The binder covers a surface of aspartate 1-decarboxylase that runs from an acidic helix, across strands and a loop bearing proline and tryptophan, to a loop with a tyrosine. It is a 72-residue minibinder with three helices.

Target sequence: MIREVLKSKIHRATITDANVNYEGSVTIDEKLMDEANIVEWEKVLIANLANGSRVESYAIPGPWGSGVVCANGGAAIQNHVGDTVLIMSFCTLSEHERKRHRPKIVKVDRQNRPIP

Starting binder: VSNRSRRLRGMSRAERAAFFRRQIARYRERIAAWLEQARETKSEEVYAIDMRMAARYREHLPGVIRELAEYE

Folding the sequences together gives this model.
Amino acid sequence: MIREVLKSKIHRATITDANVNYEGSVTIDEKLMDEANIVEWEKVLIANLANGSRVESYAIPGPWGSGVVCANGGAAIQNHVGDTVLIMSFCTLSEHERKRHRPKIVKVDRQNRPIP
Amino acid sequence: VSNRSRRLRGMSRAERAAFFRRQIARYRERIAAWLEQARETKSEEVYAIDMRMAARYREHLPGVIRELAEYE
């Protein structure tokens, strides 16, 4: 049996930029991606706490330590500057792997800096 | 105790320096790539976004250089 489970979550990040007319992606501070174990091109789900939307996109690294969370293209339609979002990624695990799996959850402040 | 990256806490001083050198190189590559796309595009919107992205990286580059200096 194979299950899809939460691998990473950036909890309550703030959208800093939104560019509807740019190529679809979400640009995320590379320091934050590293903390959350998210890599370039990784598929992510953006759940918007302001409007309830869920959008799939892929992660592009932004400047290290910048706090940037920028929705581009389709991701920018429902994700506006100042919105609070969850950014999640998932993995597919066997039953054996699932038993020892623990998701990486990163909480952030209003400047998108990791907090304990 | 600092809330800096946990990954960096597991690195030696030399490993941290190498990491920030790679970041500086990556920043320069990304700046060059956006500037090249800006020169080639006929879209004013794409041009403006490319120039803004290059400027954002330029703005943050000095901070990364200062980080490197702490470990050299």
């Amino acid at each position: 049996m194979i299950r899809e489970v939460l691998k990473s979550k950036i909890h309550r990040a703030t959208i800093t930029d939104a560019n509807v007319n740019y190529e679809g992606s979400v640009t995320i501070d590379e320091k934050l991606m590293d903390e959350a174990n998210i890599v370039e091109w990784e598929k992510v789900l953006i759940a918007n706490l302001a409007n309830g939307s869920r959008v799939e996109s892929y992660a592009i690294p932004g400047p290290w330590g910048s706090g940037v969370v920028c929705a581009n293209g389709g991701a920018a339609i429902q994700n506006h500057v100042g919105d609070t979002v969850l950014i999640m990624s998932f993995c597919t695990l066997s039953e054996h792997e699932r038993k020892r799996h623990r998701p990486k959850i990163v909480k952030v402040d209003r400047q998108n800096r990791p907090i304990p | 105790v600092s809330n800096r990256s946990r990954r960096l806490r597991g690195m030696s001083r030399a490993e941290r320096a190498a990491f920030f050198r790679r970041q500086i190189a990556r920043y320069r590559e990304r700046i060059a790539a956006w500037l090249e796309q800006a020169r080639e595009t006929k879209s004013e919107e794409v041009y403006a976004i490319d120039m803004r992205m290059a400027a954002r990286y330029r703005e943050h580059l000095p901070g990364v250089i200062r980080e490197l200096a702490e470990y050299e």

Nothing here is measured: every structure and every effect on binding is a model's prediction. Each candidate mutates the reference, the best binder so far, and its mutations are kept only if it outperforms that reference. Residues belong to the binder unless marked as the target's.

## Candidate 1

F19 and Y27 rest on the target's P63–W64 loop, while R26 and R30 form salt bridges with target E30 and E40. What does F19N+R26P+Y27Q+R30S do?

Prediction: It underperforms in silico, and no reliable pose emerges. Lost aromatic packing, lost charge pairs and a helix-disrupting proline could each contribute.

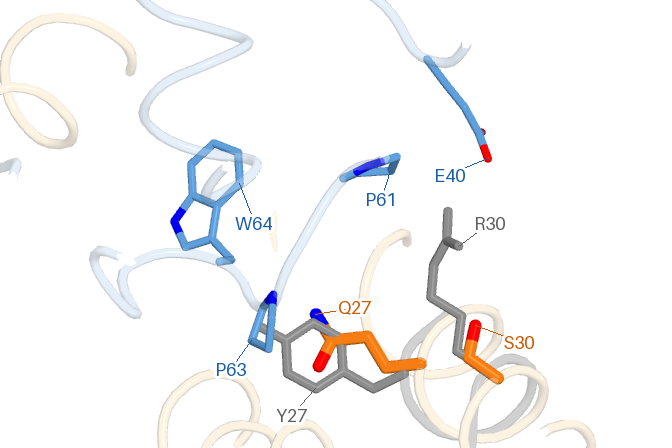
Y27Q and R30S overlaid on the reference pose near target E40, P63 and W64, with old side chains gray, new ones orange and target residues blue. Throughout, dashed lines are the polar contacts of just the one model drawn; a bond that most other predictions lack is treated as absent in the text.

## Candidate 2

R6 grazes target E35, F19 and Y27 contact target W64, and R30 pairs with target E40. How does R6V+F19W+Y27R+R30A fare?

Prediction: The predicted effect is negative, and the binder cannot be placed with confidence. Losing Y27 or R30 again is a plausible cause, though neither is isolated.

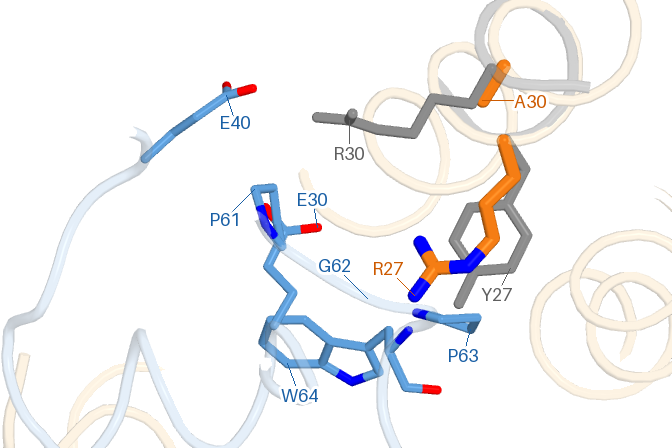
Y27R and R30A overlaid on the reference pose near target E40, P63 and W64.

## Candidate 3

N3 has no steady partner, and H60 lies against target P63 and S66. What follows from N3R+H60W?

Prediction: This pair underperforms in silico, leaving the pose uncertain. Tryptophan may be too bulky for the histidine's place, but N3R could also matter.

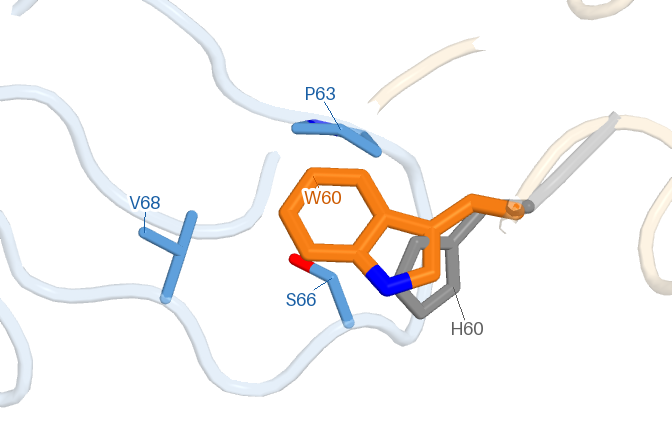
H60W overlaid on the reference pose near target P63, S66 and V68.

## Candidate 4

W34, in the second helix, hydrogen-bonds to target Y22. Does exchanging aromatic rings through W34Y matter?

Prediction: W34Y outperforms in silico and becomes the reference. Y34 only brushes target Y22, so the contacts do not explain the gain.

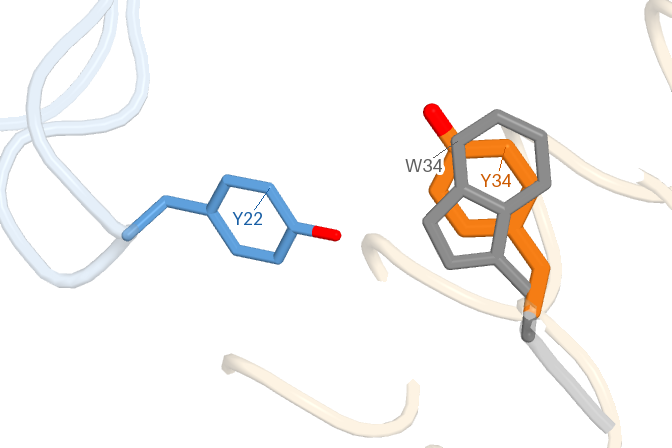
W34Y beside target Y22.

## Candidate 5

R26 and R56 pair with target E30 and D17. V46 and I49 both touch target Y22, and I49 also meets target N19. Where does R26S+V46L+I49S+R56M lead?

Prediction: The predicted effect is positive, and all four mutations enter the reference. S26 has no steady contact, L46 stays on target Y22, S49 hydrogen-bonds to target N19, and M56 covers target P63 and V68. A small polar group beside asparagine and a nonpolar one over proline and valine look well matched, though the credit cannot be divided.

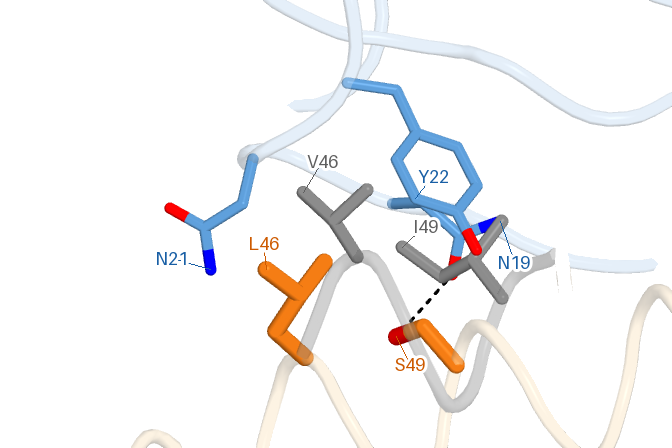
I49S and V46L beside target N19, N21 and Y22.

## Candidate 6

M53, in the third helix, leans on target Y22. How does an aromatic ring do here, with M53F?

Prediction: It underperforms in silico by a wide margin. F53 reaches target Y22, T27 and C70, while R52 loses its hydrogen bond to target N19. Despite touching more, the rigid ring probably fits less well than flexible methionine.

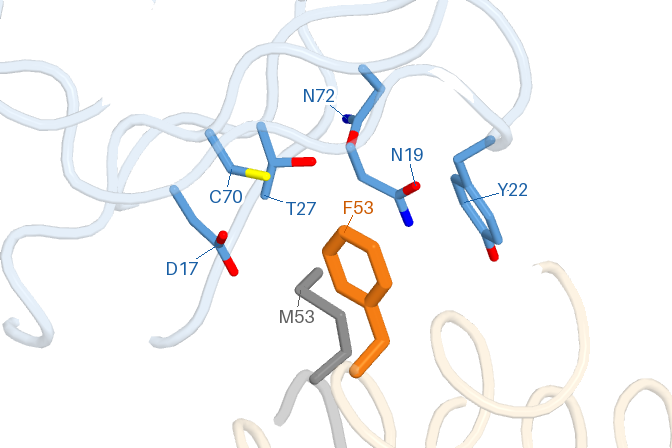
M53F among target Y22, T27 and C70.

## Candidate 7

R52 forms a salt bridge with target D17 and a hydrogen bond with target N19. What happens with R52L?

Prediction: The predicted effect is strongly negative. L52 scarcely reaches target D17, and both polar links are gone. Leucine offers neither charge nor side-chain hydrogen bonding, which likely explains the cost.

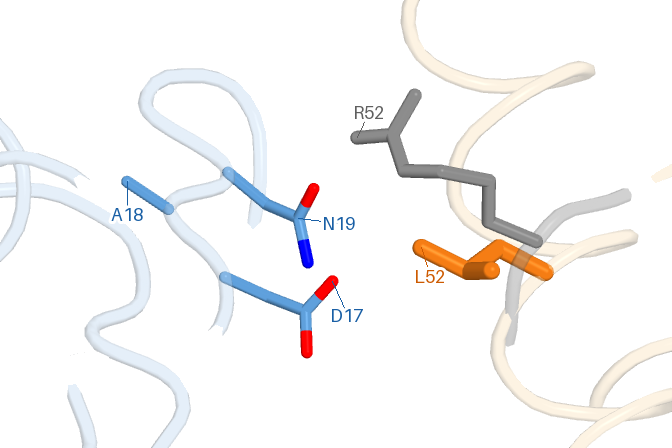
R52L beside target D17, A18 and N19.

## Candidate 8

R6 skims the target's acidic helix, Y27 hydrogen-bonds to the backbone of target W64, R52 holds target D17, and M56 covers target P63 and V68. What about R6K+Y27F+R52S+M56Y?

Prediction: The candidate greatly underperforms in silico and has no dependable pose. Losing R52 may be enough, judging from R52L, and removing the Y27 hydroxyl could add to it.

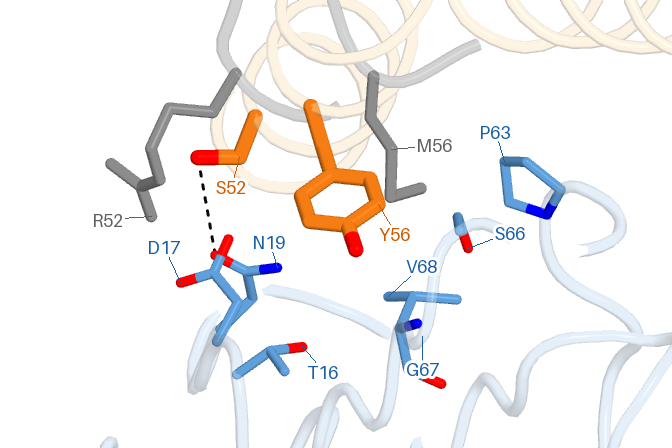
M56Y and R52S near target D17, N19, P63 and V68.

## Candidate 9

S5 hydrogen-bonds to target D34 and touches target W64, while M56 sits over target P63 and V68. How are the charges of S5R+M56E received?

Prediction: Their predicted effect is negative. The pose shifts, R5 finds no steady partner, and E56 keeps only target V68. A carboxylate probably suits this nonpolar patch poorly, although S5R may share the blame.

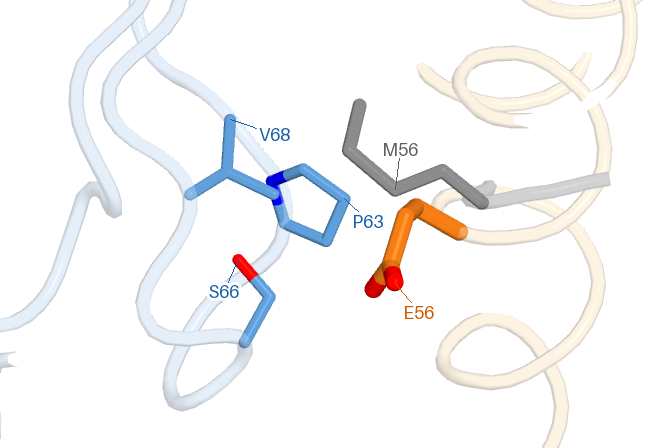
M56E near target P63, S66 and V68.

## Candidate 10

R6 lightly touches target D34 and E35, and M53 meets target Y22. Which way does R6S+M53H go?

Prediction: It underperforms in silico. H53 still meets target Y22, but the backbone hydrogen bonds from S49 and D50 to that tyrosine disappear. As with M53F, a ring here may disturb its neighbours.

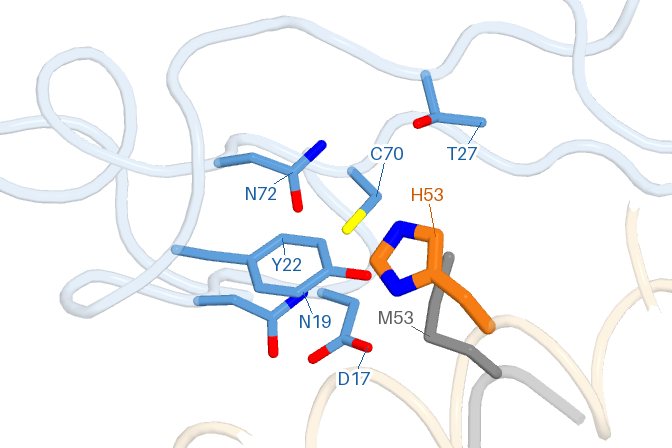
M53H among target N19, Y22 and C70.

## Candidate 11

D50 hydrogen-bonds to target Y22, and H60 rests against target P63 and S66. What comes of D50F+H60N?

Prediction: A large negative effect is predicted. N60 keeps the histidine's partners, whereas F50 merely lies against target Y22. That points tentatively to the lost hydrogen bonding at position 50.

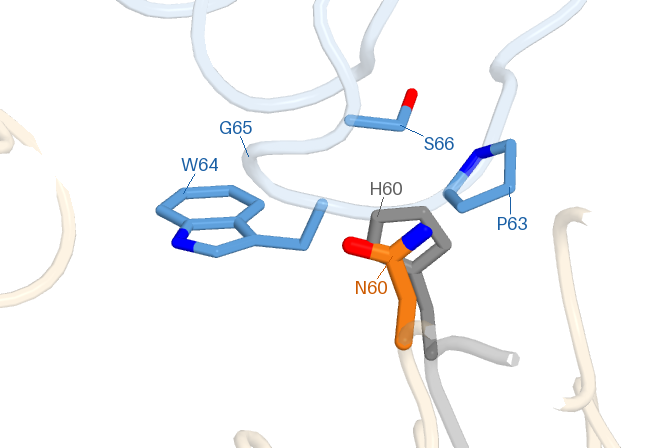
H60N beside target P63 and S66.

## Candidate 12

L8 touches target W64, R9 has no steady partner, and Q23 hydrogen-bonds to target E30. Y57 lies over target G62 and P63, hydrogen-bonding to the backbone of target P61. How does L8A+R9T+Q23V+Y57S compare?

Prediction: It underperforms heavily in silico, with no trustworthy placement. Serine cannot fill a tyrosine's space, making Y57S a reasonable suspect among the four.

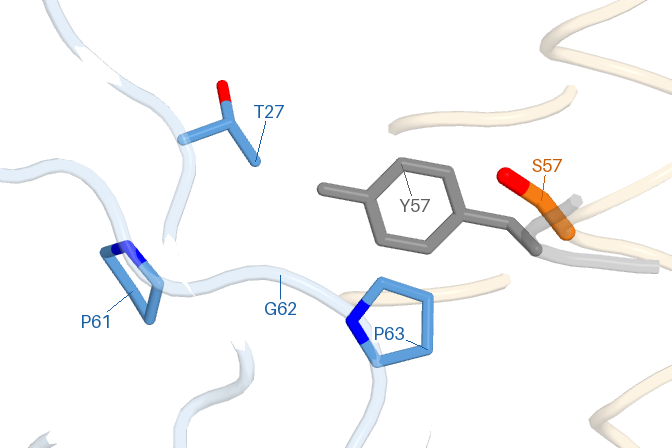
Y57S overlaid on the reference pose near target P61, G62 and P63.

## Candidate 13

R30 now only grazes target E40, I60 and P61, while H60 contacts target P63 and S66. What is the effect of R30S+H60R?

Prediction: The predicted effect is negative. R60 adds a hydrogen bond to the backbone of target G65, but S30 makes no steady contact and the binder shifts. The new bond may not repay the loss of R30.

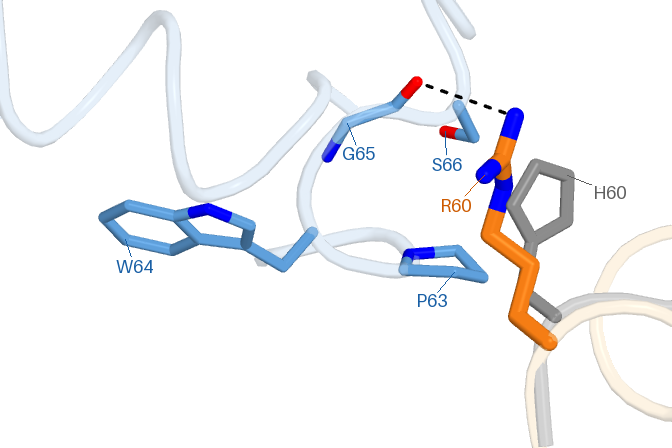
H60R beside target P63, G65 and S66.

## Candidate 14

D50 hydrogen-bonds to target Y22 through both side chain and backbone. What if D50R reverses its charge?

Prediction: The mutant underperforms sharply in silico. R50 only skims target N19, Y22 and N72, and Y34 loses its packing against target Y22. This spot seems to need a short hydrogen-bond acceptor, and arginine is a long donor.

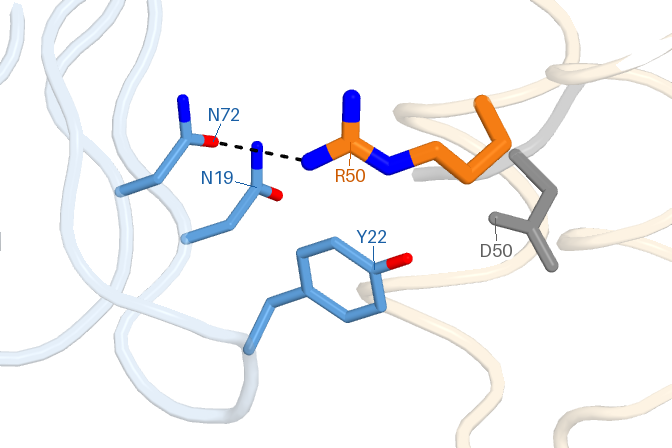
D50R near target N19, Y22 and N72.

## Candidate 15

Q37 brushes target Y22, and R52 engages target D17 and N19. How does Q37M+R52E turn out?

Prediction: The predicted effect is strongly negative, and the pose is unresolved. Repulsion between E52 and target D17 is the likeliest explanation.

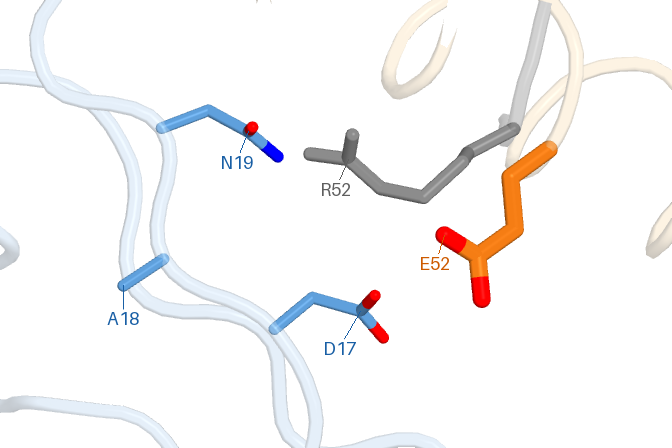
R52E near target D17, A18 and N19.

## Candidate 16

R7 pairs with target E30 and D34, F19 touches target W64, D50 bonds to target Y22, and R52 holds target D17 and N19. What does R7M+F19M+D50K+R52A produce?

Prediction: It underperforms in silico. In a different pose, K50 takes over target D17 and N19, while M7, M19 and A52 lack steady contacts. The lysine may partly stand in for R52.

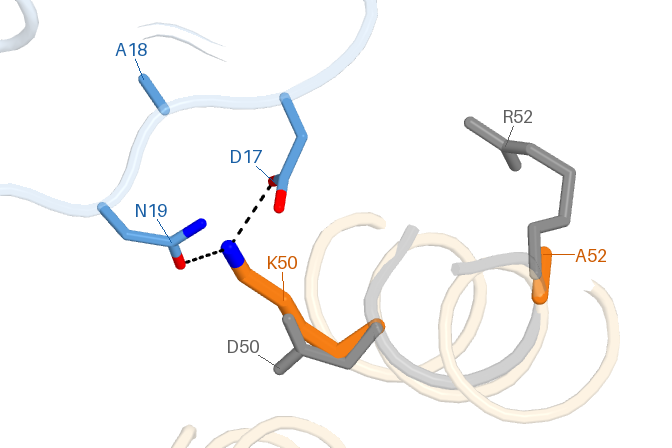
D50K and R52A near target D17 and N19, with the reference binder overlaid on the new pose.

## Candidate 17

S26 has no steady partner, and M56 spans target P63 and V68. What should we expect of S26R+M56V?

Prediction: The pair outperforms in silico and becomes the reference. In a shifted pose, R26 forms a salt bridge with target E40 and rests on target P61, while V56 keeps target P63. R30 gains a hydrogen bond to the backbone of target P61. The added charge pair plausibly helps, but neither mutation is tested alone.

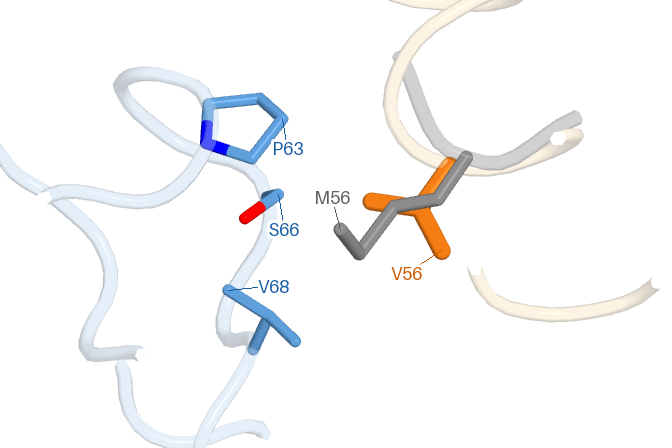
M56V near target P63, S66 and V68.

## Candidate 18

S2 makes no steady contact, L46 touches target N19 and V20, R52 pairs with target D17, and V56 meets target P63. Where does S2F+L46M+R52E+V56I land?

Prediction: It greatly underperforms in silico. The binder shifts, M46 moves to target N21 and Y22, and E52 hardly touches target D17. Like charges facing each other are again the probable cause.

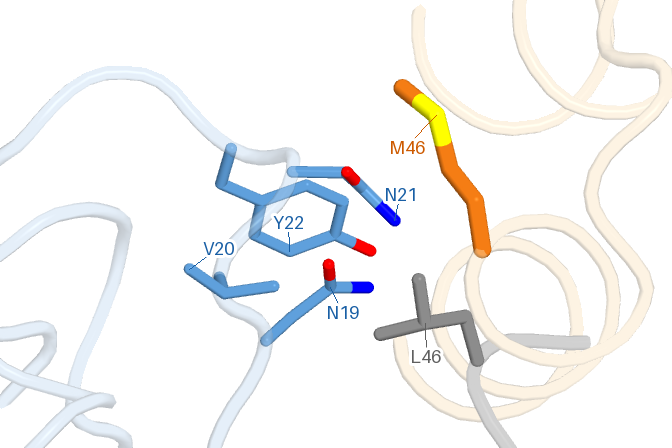
L46M beside target N19, V20, N21 and Y22.

## Candidate 19

R6 now lacks a steady partner, while R52 keeps its salt bridge with target D17. What does R6E+R52P bring?

Prediction: A strongly negative effect is predicted, with no convincing pose. Proline removes the positive charge at position 52 and may also distort the third helix.

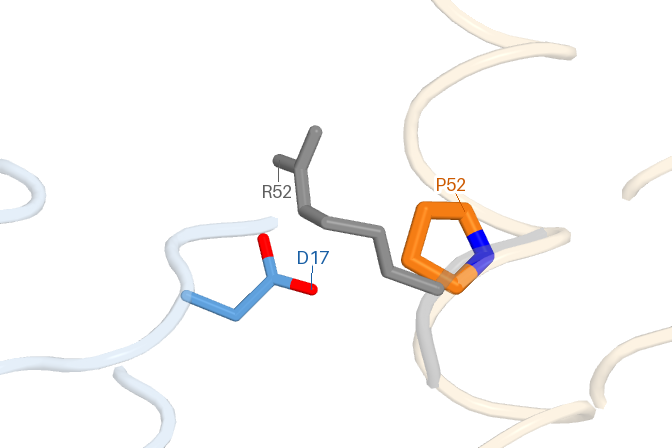
R52P near target D17.

## What the target wants

Candidate 17 is the best overall and far outperforms the start in silico. It carries W34Y+V46L+I49S+R56V, with position 26 back at arginine.

Final binder: VSNRSRRLRGMSRAERAAFFRRQIARYRERIAAYLEQARETKSEELYASDMRMAAVYREHLPGVIRELAEYE

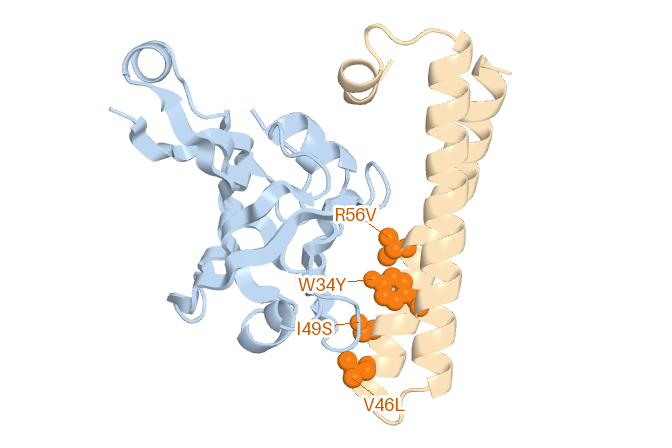
The final complex, with the target pale blue, the binder pale orange and side chains that differ from the start as orange spheres.

The predictions favor positive charge opposite the target's acids. The clearest case is R52 against target D17, since every candidate replacing it underperforms. R7 pairs with target E30 and D34, and R26 with target E40, though neither is tested alone.

Around target N19 and Y22, they favor short polar side chains at 49 and 50, especially D50, with tyrosine at 34 and leucine at 46. Flexible methionine appears to suit position 53 better than a ring.

Along the target's P61–S66 stretch, the favored design places Y27, V56, Y57 and H60 against target P63, with Y27 and R30 hydrogen-bonding to the target backbone. A modest nonpolar side chain seems to suit 56, although the evidence along this stretch comes from combined mutations.

The predictions argue against acids at 52 or 56, large side chains at 50, rings at 53, prolines within helices, and replacing Y27, R30, Y57 or H60.